How does a protein grip a surface where acids and bases sit side by side, with hydrocarbon in between? Every charge it brings finds both partners and opponents, and every polar group it buries has to give up water. That was the problem posed by this site on a bacterial MoaD/ThiS family protein, and the candidate binder was a nanobody of 119 residues.

The target: MQEEQNITVFVKLYAILAKYAGVPIMHQPLRLEIPAGTRLLQLFERLGIPDDEVKTAFVNSTMQPPEYVLREGDHVGIFPPVGGGATEHSVCGII

The starting nanobody: QVQLAETGGGLVQPGGARTLSCAASESIDNLKAMGWYRQAPGKPRELVAEININGKTLYGDSLKGRFTISRDNAANTVNLQMNNLAPEDTALYYCNAAKLTGYTLRDYWGQGTQVTVSS

Nothing here was tested at the bench: the structures and all effects on binding came from computation. Residues are numbered sequentially along each chain, not by an antibody scheme.

In the starting model, the nanobody's CDR3 ran along a target strand, pairing backbone to backbone with R31 and E33. CDR2 faced a target helix carrying Q42, E45 and R46, while the framework residues Y37 and W109 lay against the target's P35. A script chose the changes, each time working from the best design so far.

## Mutant 1: position 58

L58->E, in CDR2, gave a predicted loss. The leucine had rested against the target's Q42. The glutamate gave up that contact and brought a negative charge close to the target's E45. The binder's N52 gained some contact with E45, but apparently too little to offset the repulsion and lost packing.

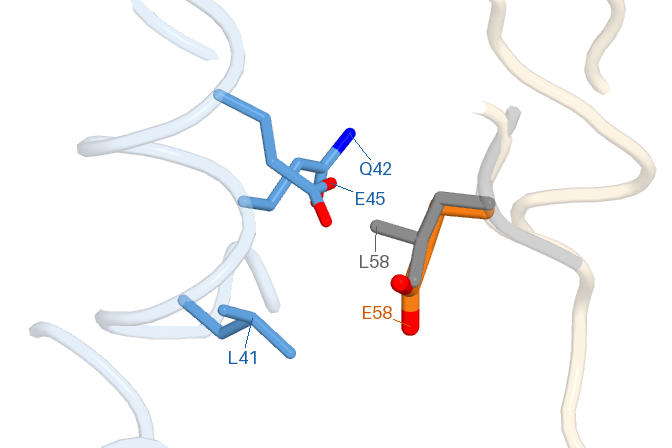
L58->E near the target's L41, Q42 and E45, with the old side chain gray, the new one orange and target residues blue. The close-ups each come from a single predicted structure, whose polar contacts are dashed; the text goes by what most predictions agree on, which may be fewer bonds.

## Mutant 2: positions 54 and 106

With N54->T/R106->D, predicted binding was far weaker, and the nanobody could no longer be placed reliably. N54 in CDR2 had only grazed the target's G48, whereas R106 in CDR3 had formed a salt bridge with the target's E33. Putting an acid opposite an acid was a plausible cause, though the two changes were not separated.

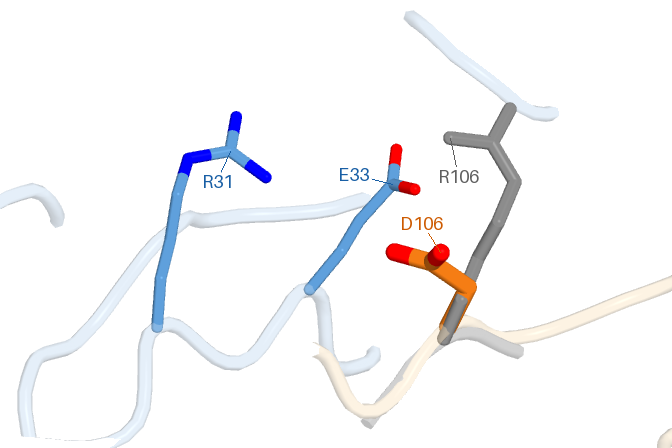
R106->D beside the target's R31 and E33.

## Mutant 3: position 32

K32->E, in CDR1, brought a large predicted loss and left no trustworthy model of the complex. The lysine had merely brushed the target's Y20, R46 and L47, so its contacts gave little warning. Perhaps its charge mattered more than its touch, since a glutamate here could be repelled by nearby backbone oxygens.

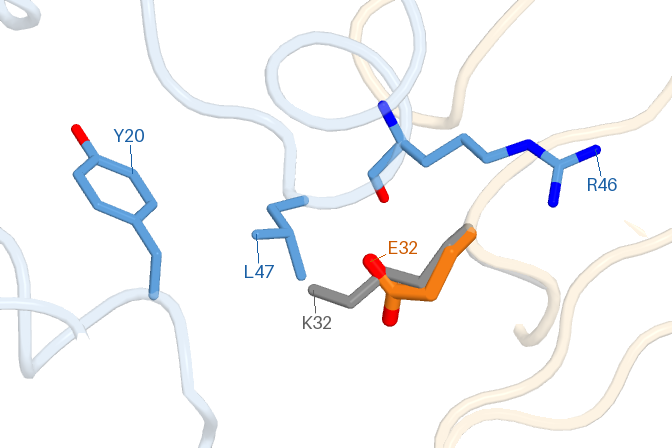
K32->E laid onto the earlier design's pose, with the target's Y20, R46 and L47.

## Mutant 4: positions 52 and 105

The modelled interface improved with N52->S/L105->M, and this became the best design so far. In CDR2, serine gave up the asparagine's hydrogen bonds to the target's E45 and simply sat against it. In CDR3, methionine kept the leucine's backbone pairing with the target's R31 and E33 and its packing against L32 and R46, while the binder's T104 lost touch with R31.

A flexible methionine may have fitted better, but the contacts did not explain the gain, and neither change could take the credit alone.

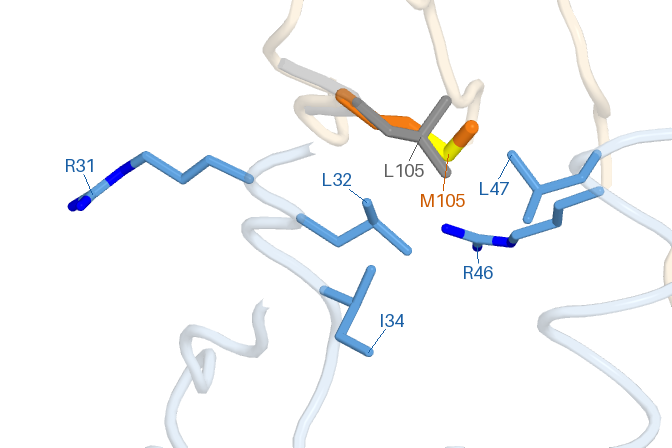
L105->M among the target's R31, L32, I34, R46 and L47.

## Mutant 5: position 96

Predicted affinity was lower after N96->E, at the base of CDR3. A hydrogen bond to the target's R46 became a salt bridge, and the binder gained contacts with the target's N6 and R31. However, the binder's N54 lost its hydrogen bond to the target's G48, A98 left R46, and Y103 left Q28. The longer side chain seemed to have won its ion pair by shifting its neighbours.

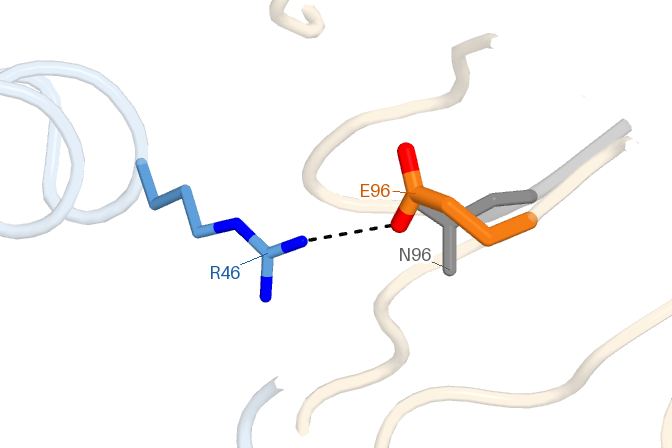
N96->E beside the target's R46.

## Mutant 6: position 52

S52->A weakened predicted binding. Alanine still lay against the target's E45, but the binder lost hydrogen bonds elsewhere, from N54 to the backbone of the target's G48 and from N96 to R46. Only a hydroxyl had been removed, which suggested that a polar group here helped hold CDR2 in position.

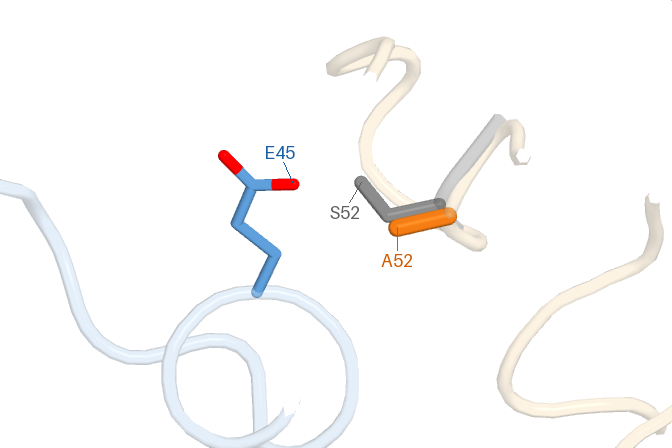
S52->A next to the target's E45.

## Mutant 7: positions 106 and 107

For R106->I/D107->E, the predicted loss was large, and no dependable pose emerged. R106 had paired with the target's E33. D107 had bonded to the backbone of E33, touched P35 and formed a salt bridge with R46. Isoleucine removed one charge and glutamate pushed the other farther out, and either could have unsettled this stretch of CDR3.

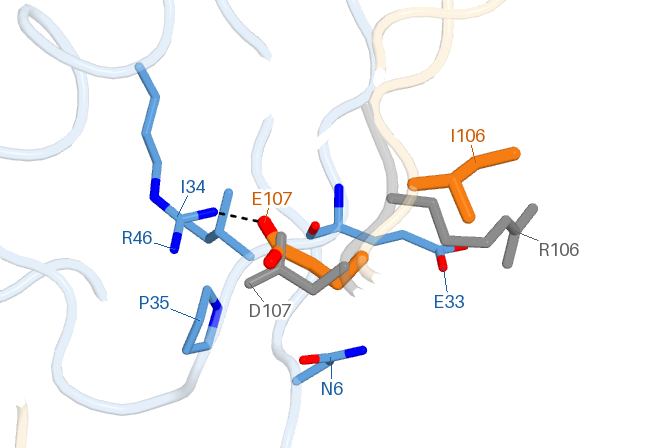
R106->I/D107->E with the target's N6, E33, I34, P35 and R46.

## Mutant 8: positions 96 and 106

N96->W/R106->N made predicted binding much weaker, with the nanobody's position left uncertain. The mutant replaced both a hydrogen-bond partner of the target's R46 and the salt-bridge partner of its E33. Tryptophan may have been too bulky for the space, but the blame could not be divided.

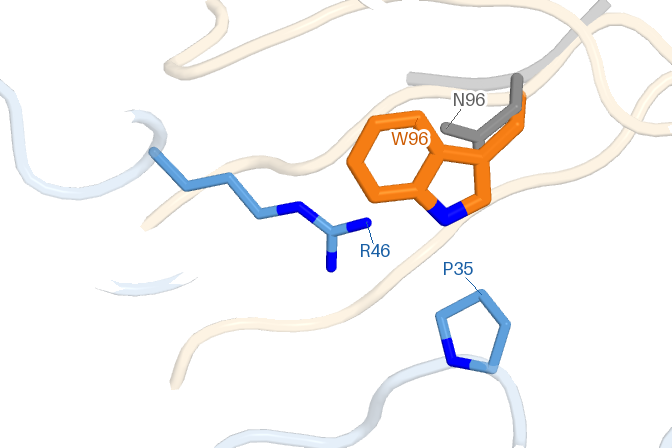
N96->W near the target's P35 and R46.

## Mutant 9: position 32

The modelled interface deteriorated sharply with K32->F. The ring made only glancing contact with the target's R46 and L47, and the binder's A98 and M105 both lost their packing against R46. Phenylalanine offered neither charge nor hydrogen-bond donor, and its rigid bulk may have disturbed the arrangement around that arginine.

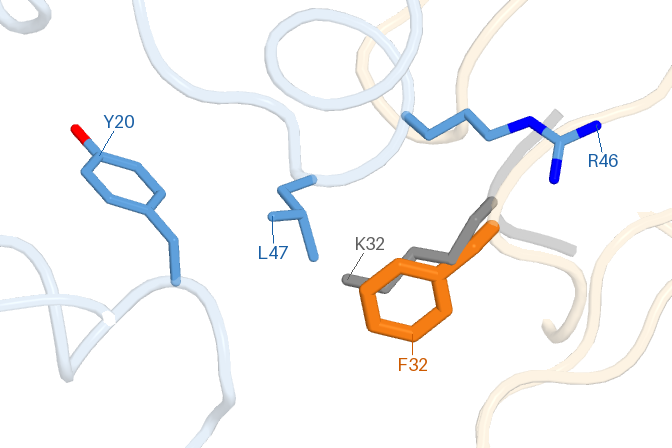
K32->F with the target's Y20, R46 and L47.

## Mutant 10: position 96

After N96->K, predicted affinity was far lower and the complex could not be modelled with confidence. A neutral hydrogen-bond partner of the target's R46 had become a positive charge, which probably repelled it. Glutamate, tryptophan and lysine were also all larger than asparagine, so limited room was a possible common thread.

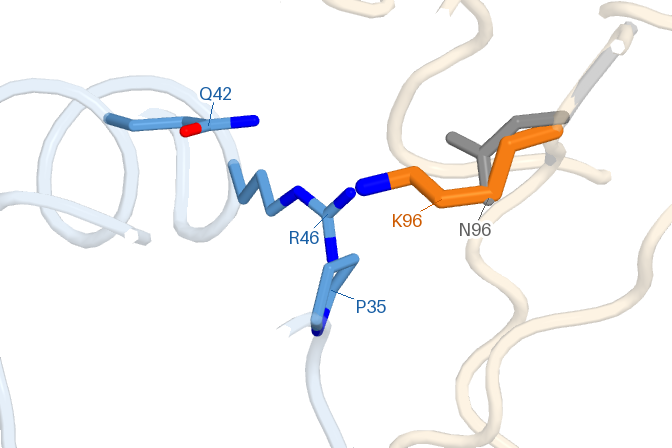
N96->K laid onto the earlier design's pose, with the target's P35, Q42 and R46.

## Mutant 11: positions 32 and 57

A large predicted loss followed K32->T/T57->S. The new T32 settled against the target's R46, while in CDR2 the slight contact of position 57 with the target's E45 faded. Farther away, the binder's Y103 left the target's Q28, and D107 lost its backbone pairing with E33. Removing the lysine was the likelier cause, given the earlier mutants, though T57->S was never tried alone.

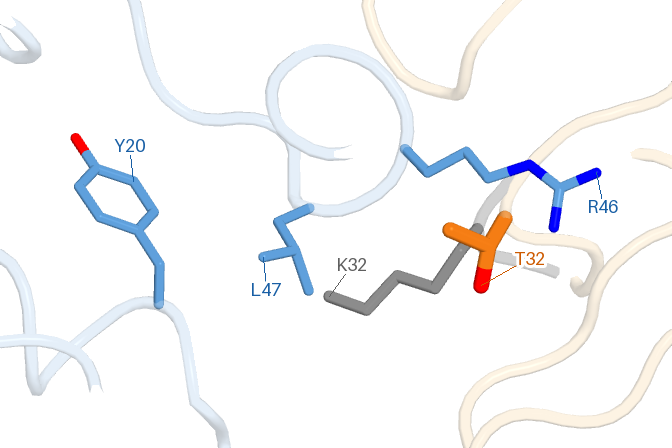
K32->T beside the target's Y20, R46 and L47.

## Mutant 12: position 32

K32->R produced a predicted gain and was carried forward. Where lysine had hovered, arginine hydrogen-bonded to the backbone of the target's Y20 and L47 and lay against R46. Its broad guanidinium group can donate in several directions, which suits backbone carbonyls. The position appeared to need a long, positive donor, something glutamate, phenylalanine and threonine could not supply.

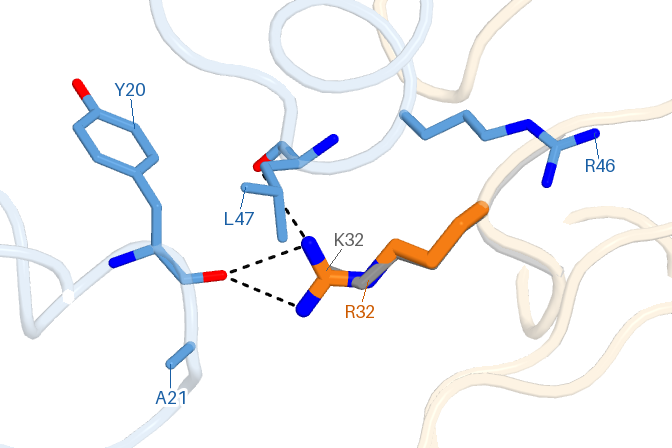
K32->R among the target's Y20, A21, R46 and L47.

## Mutant 13: position 103

Predicted binding was far weaker with Y103->W, in CDR3. Tyrosine had nestled against the target's V23, Q28 and L30. Tryptophan kept V23 and the backbone bond to R31, but traded Q28 and L30 for H27. The larger ring evidently sat differently, and leaving L30 may have loosened this end of the strand pairing.

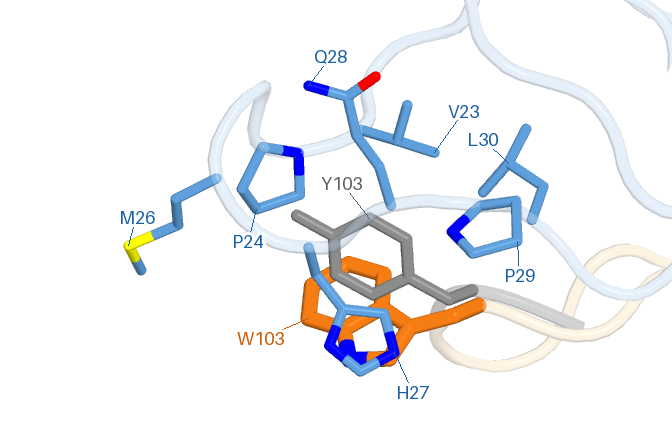
Y103->W with the target's V23, H27, Q28 and L30.

## Mutant 14: position 107

With D107->N, predicted affinity was higher, giving a new best design so far. The salt bridge to the target's R46 became a hydrogen bond. Asparagine also bonded to the target's N6, retained a backbone hydrogen bond with E33, and fitted against E33, I34 and P35. The binder's W109 gained contacts with the target's Q5 and N6, although R32 drew away from R46.

An amide can donate as well as accept hydrogen bonds, and it costs less to bury than a carboxylate. Here that apparently outweighed the ion pair.

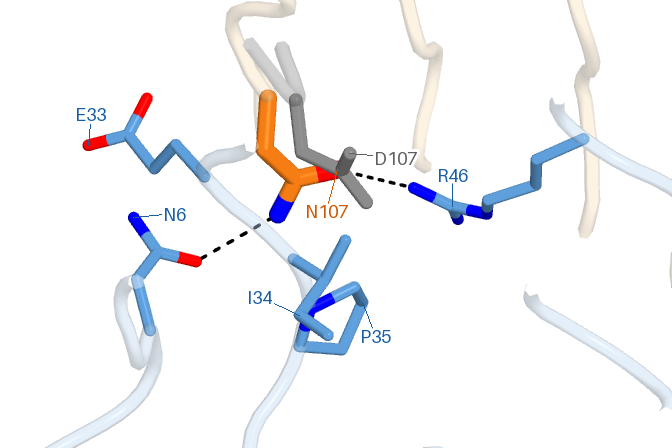
D107->N among the target's N6, E33, I34, P35 and R46.

## Mutant 15: position 32

R32->K left predicted binding about the same, and arginine stayed. The hydrogen bonds to the backbone of the target's Y20 and L47 gave way to simple contact with L47. With N107 present, those bonds seemed dispensable, suggesting that length and positive charge were the lasting requirements.

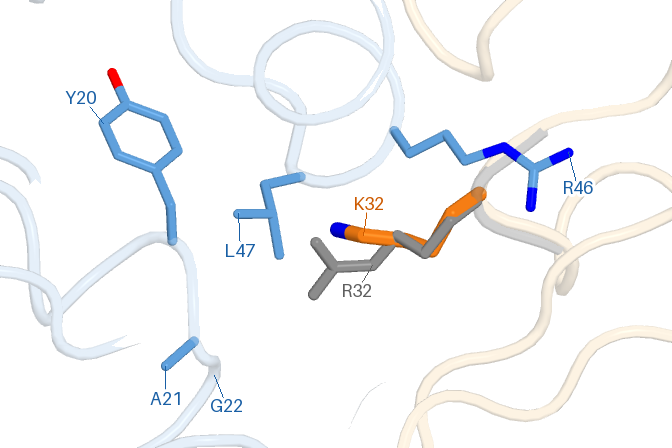
R32->K near the target's Y20, A21, R46 and L47.

## Mutant 16: positions 52 and 103

The modelled interface neither improved nor deteriorated appreciably with S52->N/Y103->N, and the pair was not kept. N52 restored hydrogen bonding to the target's E45. N103 gave up the target's V23 and Q28, but bonded to the backbone of H27 and held on to L30 and R31. The binder's L100 lost contact with the target's A21.

Unlike tryptophan, asparagine preserved the L30 contact, so that may have mattered more than a ring. The two changes could also have offset each other.

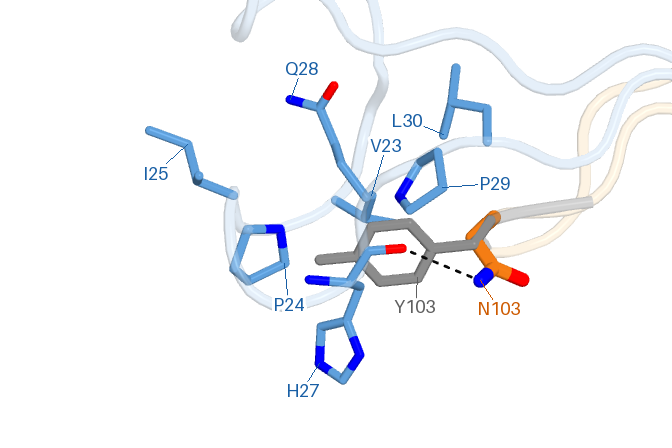
Y103->N with the target's V23, H27, Q28 and L30.

## Mutant 17: positions 102 and 107

G102->D/N107->D caused a large predicted loss. D107 regained its salt bridge to the target's R46 but let go of N6 and I34. Glycine 102 had skimmed the target's A21 and L30, whereas aspartate made no lasting contact. The binder's L100 left the target's A21, and Y103 left Q28 and L30, despite new CDR3 contacts with H27, R31 and E33.

Reversing D107->N presumably explained part of the loss. The rest pointed to G102->D, which may have distorted the loop beside a nonpolar patch.

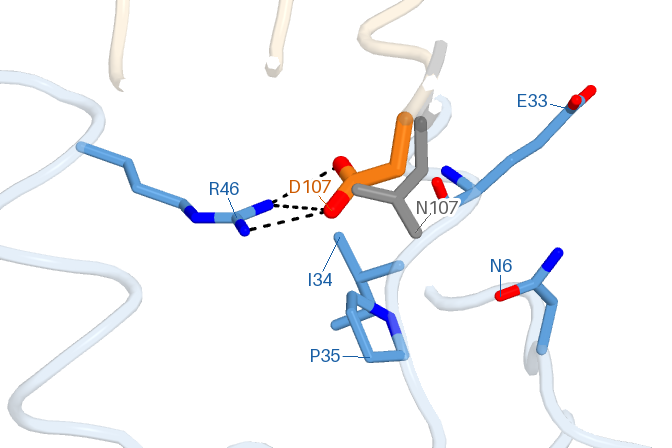
N107->D with the target's N6, E33, I34, P35 and R46.

## What this target wanted

The best design overall was mutant 14, carrying K32->R/N52->S/L105->M/D107->N. Its predicted binding was far stronger than that of the start, and its interface was modelled with confidence.

The final nanobody: QVQLAETGGGLVQPGGARTLSCAASESIDNLRAMGWYRQAPGKPRELVAEISINGKTLYGDSLKGRFTISRDNAANTVNLQMNNLAPEDTALYYCNAAKLTGYTMRNYWGQGTQVTVSS

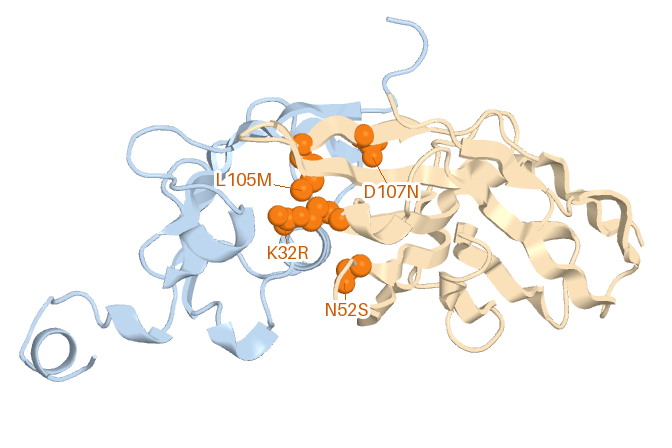
The whole final complex, with the target pale blue, the binder pale orange and the side chains that differ from the start as orange spheres.

The predictions favored a CDR3 paired with the target's strand at R31 and E33, through binder positions 103, 105 and 107. They favored a side chain at 103 that kept contact with the target's L30, and a nonpolar one at 105 against L32 and R46. That target arginine was the hub. The binder's E50 supplied its salt bridge, A98 lay against it, and neutral asparagines at 96 and 107 did better than acids.

Around this core, the modelled interface did best with arginine or lysine at binder position 32, a small polar residue at 52 and leucine at 58. The binder's Y37 and W109 covered the target's P35, and K56 and D61 paired with the target's D51 and R39, though none of these four was varied. R106 was harder to judge. Every mutant replacing it fared badly, but each carried a second change, and in the final model it sat near the like charge of the target's R31.

What the predictions argued against was losing the positive charge at binder position 32, enlarging 96, placing an acid at 58 or probably 102, and putting tryptophan at 103. On this surface, an added salt bridge did not pay when it came at the expense of the surrounding fit.